The target is an acetyltransferase of the GNAT family from Eubacteriales. The binding site spreads across several strands and their neighbouring loops and helices, mixing hydrophobic patches with polar side chains and exposed backbone.

Target sequence: MVAYYLDNRKIVGYYSLLLQEDNQCELNNLSVLPDYRHNNIGTALLNDAFIRAKNMGCVKINIGIVEENKILRKWYEDNGFTHTGIKKYDFFPFTCGYMEKPLQSKF

The starting design is a helical minibinder of 72 residues: SVKEELRSFIFILQYIANEYPEFRERALKVKRIAEKILKAADSISPKKLRFKYSLLIIYAYFALPDIFFDPS

Modelled complex:
Amino acid sequence: MVAYYLDNRKIVGYYSLLLQEDNQCELNNLSVLPDYRHNNIGTALLNDAFIRAKNMGCVKINIGIVEENKILRKWYEDNGFTHTGIKKYDFFPFTCGYMEKPLQSKF
Amino acid sequence: SVKEELRSFIFILQYIANEYPEFRERALKVKRIAEKILKAADSISPKKLRFKYSLLIIYAYFALPDIFFDPS
């Protein structure tokens, strides 16, 4: 599933959801084009992704990040994601970080 | 599917390259990697394809940090 945020028929933001096993999904490529950042478009896309993932039957959203990007990690934490692990691959000059958010919140 | 995800990602990377000259070289580099994975998709296992795609996504955050959201 892919979503676009449009302004005057131009693409200004994007994300995709990839279904996984055990009623989980991976949120990929959440992005806002440079001219449109700092207008809460990223938060709007993220909240739309939560709704769509729930409607698809997902109970958890997973993401991968650049672990060293502290600003992005903090942003996801502020939106209910929890850090679950890291992995260092020899072919990358950075560390992969992994985060998750439960979608079936009961009180 | 991963193949549909790759096709959409290739489209977005080309769009970025066309609209933002300052990101063109990096966007096209990520796009070429995505194209190689898509071209190989039928010759590798679905599990390996998903693994390669998940790593490409994280690499894209590294290569194009100004595109992948910086909270205001």

All structures and binding effects described here come from computational prediction, and none has been measured. Each candidate is made from, and compared with, the best design so far, called the template. Substitutions always refer to the binder.

## Candidate 1: I57Y

I57Y, in helix 3, is predicted to be tolerated. Isoleucine rests against target N28, and the larger tyrosine also reaches target N29 and G64. The wider contact brings no net benefit, so the template keeps I57.

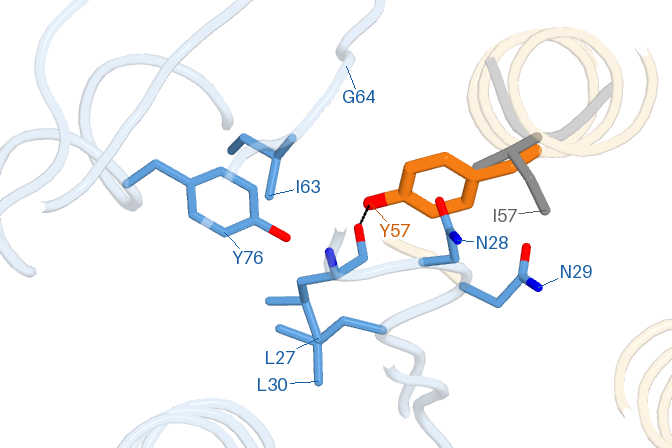
I57Y, with the old side chain gray, the new one orange, and target residues, including N28, N29 and G64, blue. Throughout, dashed lines are the polar contacts of just the one model drawn; the text counts only contacts that most of the models share.

## Candidate 2: F23L+I58V

Pairing F23L in helix 2 with I58V in helix 3 leaves predicted binding about the same. Leucine mostly withdraws from target P34. Valine keeps target G64, V66, F94 and C96 but loses I65 and Y98. The remaining packing may be enough, though neither substitution is kept.

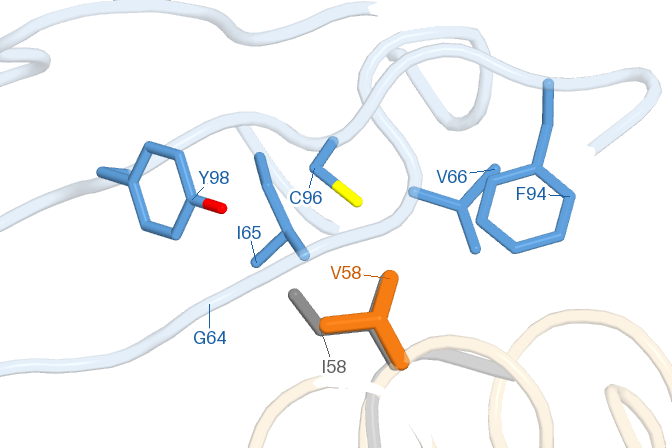
I58V among target G64, I65, V66, F94, C96 and Y98.

## Candidate 3: E5R

In helix 1, E5R is predicted to be damaging. Glutamate hydrogen-bonds to target S16 and lies against L18, whereas arginine meets target M1 and bonds to the backbone of L17. The long, positive side chain probably suits this strand surface less well, and E5 stays.

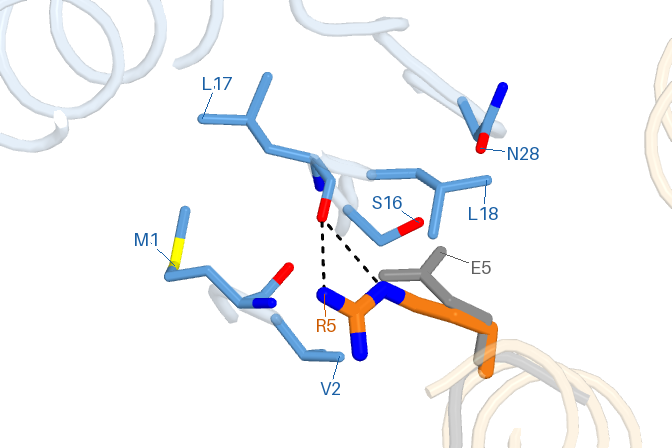
E5R beside target M1, S16, L17 and L18.

## Candidate 4: K52L

The prediction for K52L is neutral. Neither lysine nor leucine at this helix 3 position makes lasting contact with the target, which may be why removing the charge matters little. The template is unchanged.

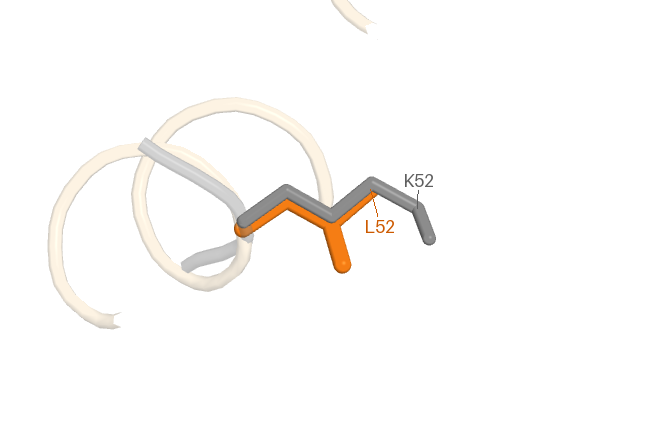
K52L, with no target residue near enough to be drawn.

## Candidate 5: I57L

I57L is predicted to be damaging and is dropped. Both isomers touch target N28, but the neighbouring binder residue I58 loses target I65. Moving the side chain's branch point may disturb local packing, although the contacts do not clearly explain the cost.

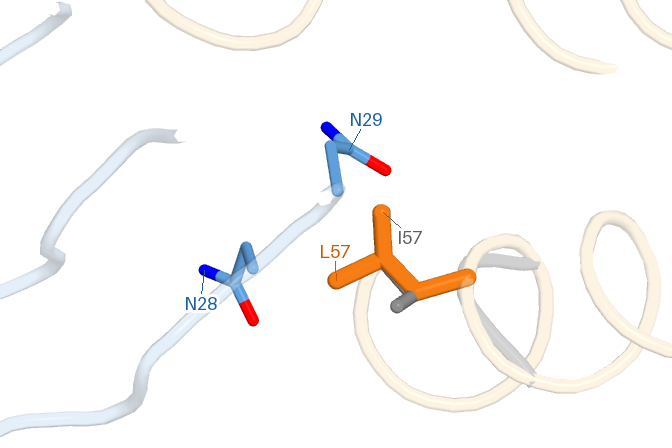
I57L next to target N28 and N29.

## Candidate 6: I16V

I16V, in helix 1, is expected to be tolerated. Isoleucine leans on target L33, while the shorter valine only grazes it, suggesting that this contact contributes little. The template retains I16.

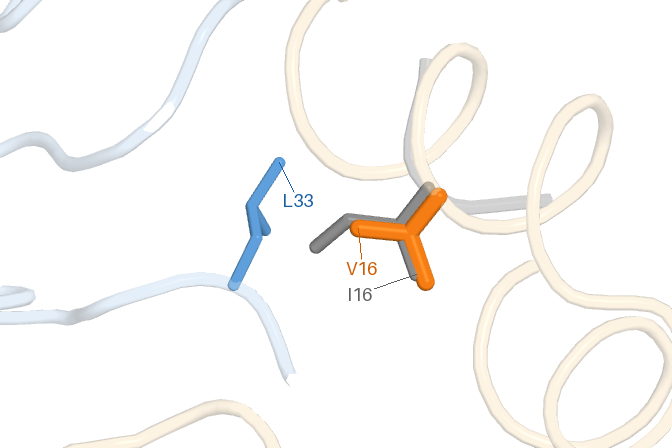
I16V alongside target L33.

## Candidate 7: V2S

With V2S, early in helix 1, predicted binding holds steady. Serine gives up most of valine's contact with target L18, while binder R50 picks that residue up, perhaps compensating. The substitution is not carried forward.

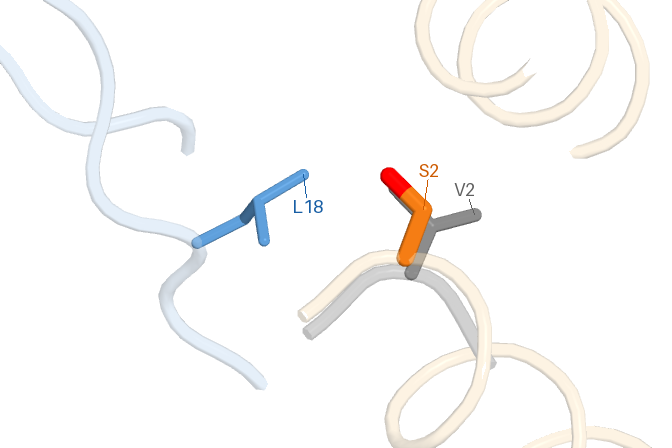
V2S near target L18.

## Candidate 8: S1D

At the binder's N-terminus, S1D is predicted to be tolerated. Serine and aspartate both merely brush target L18, and the added charge finds no partner. The template stays as it is.

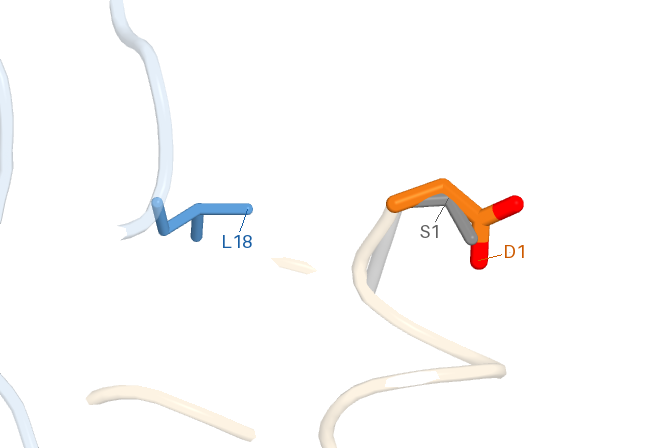
S1D shown with target L18.

## Candidate 9: Y20F

Y20F, in the loop after helix 1, makes no appreciable difference to predicted binding. Tyrosine covers target L33, P34 and D35, but phenylalanine keeps only L33. The hydroxyl appears to extend the contact without being essential, and Y20 remains.

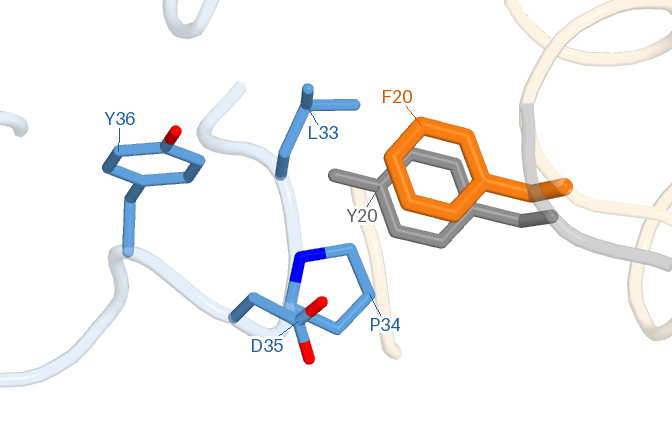
Y20F by target L33, P34, D35 and Y36.

## Candidate 10: I12V+L55R

Together, I12V in helix 1 and L55R in helix 3 are predicted to be damaging. Valine keeps target Y14 but loses I11, and arginine keeps target F91 and F92 but loses Y89. A charge may sit poorly in this aromatic patch, yet either substitution could be responsible. Both are discarded.

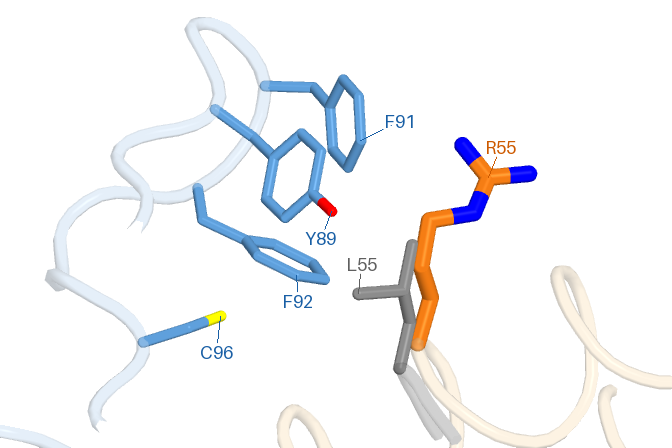
L55R with target Y89, F91, F92 and C96.

## Candidate 11: F23R

F23R is computed to be tolerated. Arginine lies against target P34 as phenylalanine does, plausibly through its hydrocarbon stem. Since leucine is also accepted in candidate 2, a ring seems optional here. The template keeps F23.

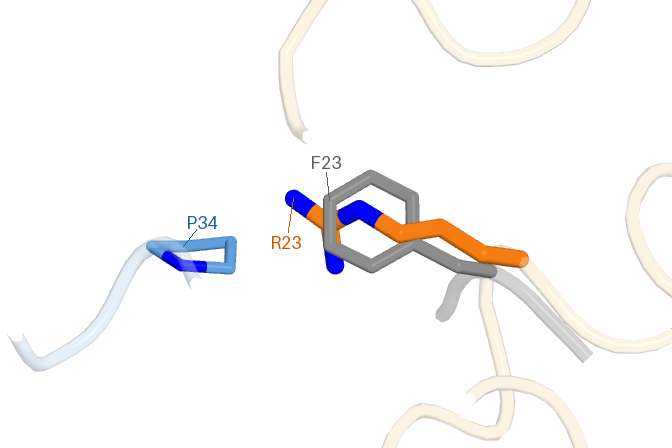
F23R beside target P34.

## Candidate 12: I57S

I57S is predicted to be advantageous and enters the template. Where isoleucine simply touches target N28, serine keeps that contact and hydrogen-bonds to both N28 and N29. Nearby, binder Y53 gains a hydrogen bond to target S16.

Asparagine amides can both donate and accept hydrogen bonds, so a small hydroxyl side chain is a natural partner. That reading fits the other variants: leucine has no polar group to offer, and tyrosine probably holds its hydroxyl too far out.

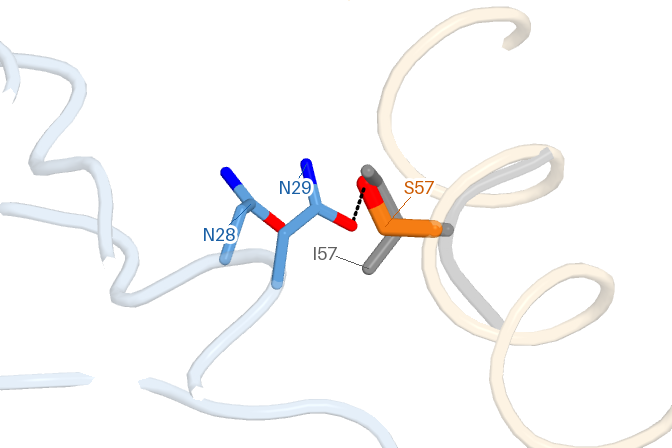
I57S next to target N28 and N29.

## Candidate 13: F62Y

On the template carrying S57, F62Y is predicted to be neutral. Either ring at this helix 3 position sits against target P93 and F94, and the extra hydroxyl forms no hydrogen bond with the target. F62 stays.

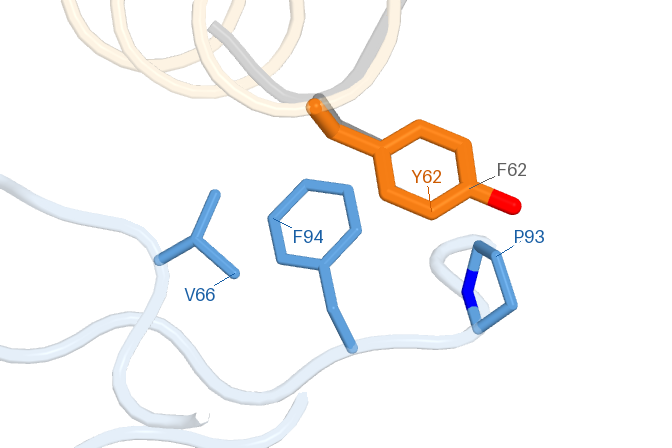
F62Y near target V66, P93 and F94.

## Candidate 14: F69G

In helix 4, F69G is predicted to be advantageous, and it joins S57 in the template. Phenylalanine contacts target G42, L72 and W75, while glycine instead makes a backbone hydrogen bond to target N69. Binder P71 now settles against target L30 and L72, and binder Y61 reaches target I65.

Removing the ring may give the binder's tail the room and flexibility to fit better. This apparently outweighs the loss of hydrogen bonds from binder S57 to target N28 and from binder I67 to target V32.

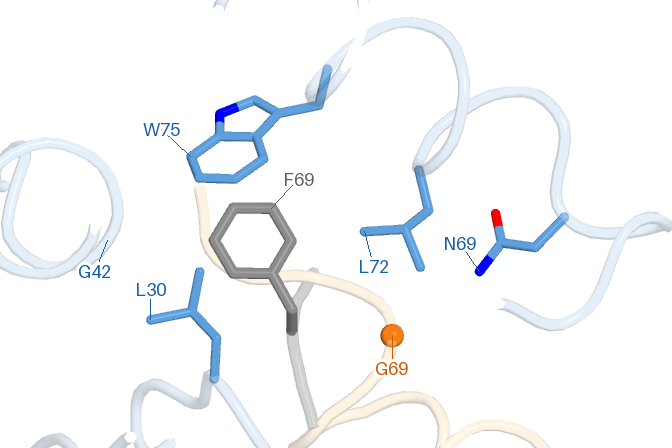
F69G among target L30, G42, N69, L72 and W75.

## Candidate 15: F62Y+D66E

The combination F62Y+D66E is expected to be tolerated. Tyrosine again preserves the contacts with target P93 and F94. In helix 4, glutamate loses the backbone hydrogen bond that aspartate makes to target R37, while binder Y61 gains a bond to target Y76. These shifts may balance, and neither substitution is adopted.

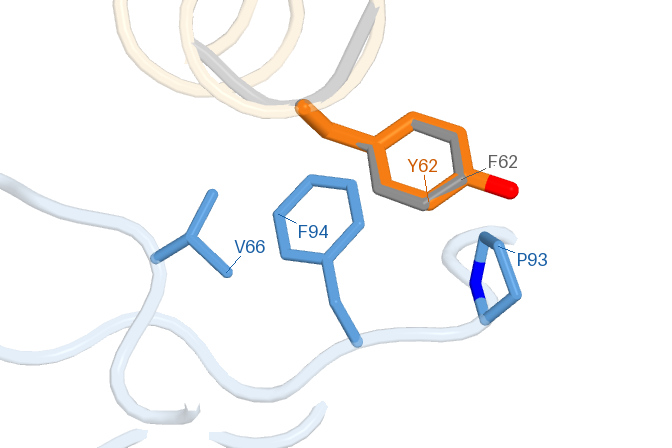
F62Y with target V66, P93 and F94.

## Candidate 16: L55P

L55P is predicted to be severely damaging. Leucine spans target Y89, F91 and F92, but proline reaches only F92, and binder F51 also loses target Y89. Proline lacks the backbone NH that a helix relies on, so it probably distorts helix 3 as well as thinning the packing. L55 is retained.

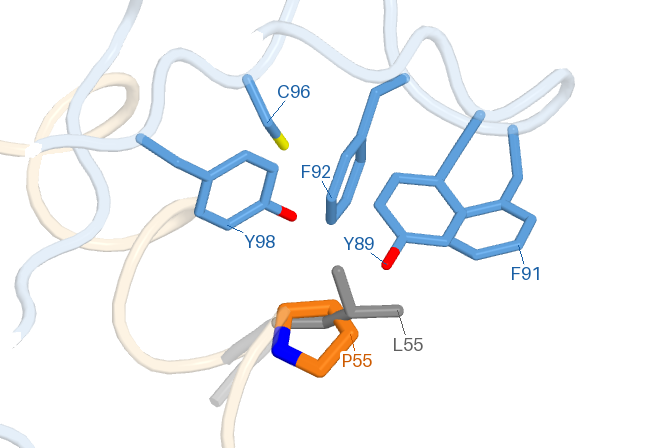
L55P by target Y89, F91, F92, C96 and Y98.

## Candidate 17: E5L+Y61Q

E5L+Y61Q is predicted to be advantageous, and both substitutions are kept. Leucine trades glutamate's hydrogen bonds to target S16 and the M1 backbone for hydrophobic contact with M1 and L18. In helix 3, glutamine keeps tyrosine's contact with target I65, gives up L72, and hydrogen-bonds to the backbone of target G64 and V66.

Elsewhere, binder S8 and F9 gain hydrogen bonds to target Y14, while binder R50 loses its salt bridge to target E21. Both new side chains look suited to their surroundings, but neither is tested alone, so the credit belongs to the pair.

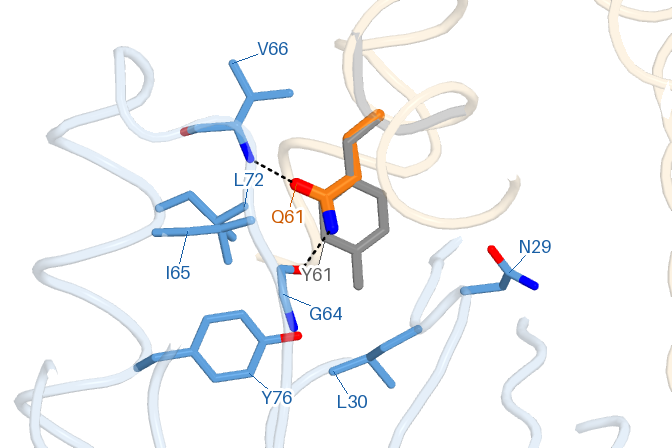
Y61Q amid target residues including G64, I65, V66 and L72.

## What this target wants

The best design carries E5L+I57S+Y61Q+F69G. It ranks far above the start in predicted binding, and its interface is modelled with confidence.

Its sequence is: SVKELLRSFIFILQYIANEYPEFRERALKVKRIAEKILKAADSISPKKLRFKYSLLSIYAQFALPDIFGDPS

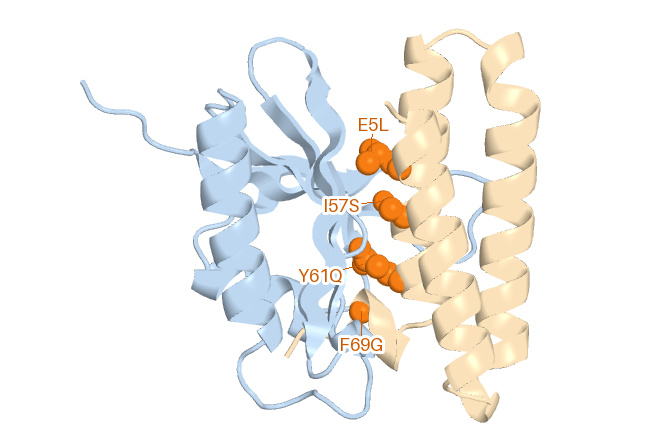
The whole complex, with the target pale blue, the binder pale orange, and side chains that differ from the start as orange spheres.

The predictions favor a hydrophobic face on helix 3. Binder L55 meets target Y89, F91 and F92, binder I58 covers target G64 to V66 along with F94, C96 and Y98, and an aromatic ring at binder position 62 lies on target P93 and F94. Helix 1 adds another patch, with F11, I12 and Y15 gathered around target I11 and Y14.

Beside that packing, they favor polar groups that can reach a partner: serine at binder position 57 for the target's asparagines, and glutamine at 61 for its strand backbone, the latter together with leucine at 5. Glycine is preferred to phenylalanine at binder position 69, while positions 1, 2, 16, 20, 23 and 52 accept the substitutions tried without benefit.

The binder choices predicted to weaken binding are arginine at 5, leucine at 57, the pair I12V+L55R and, above all, proline at 55.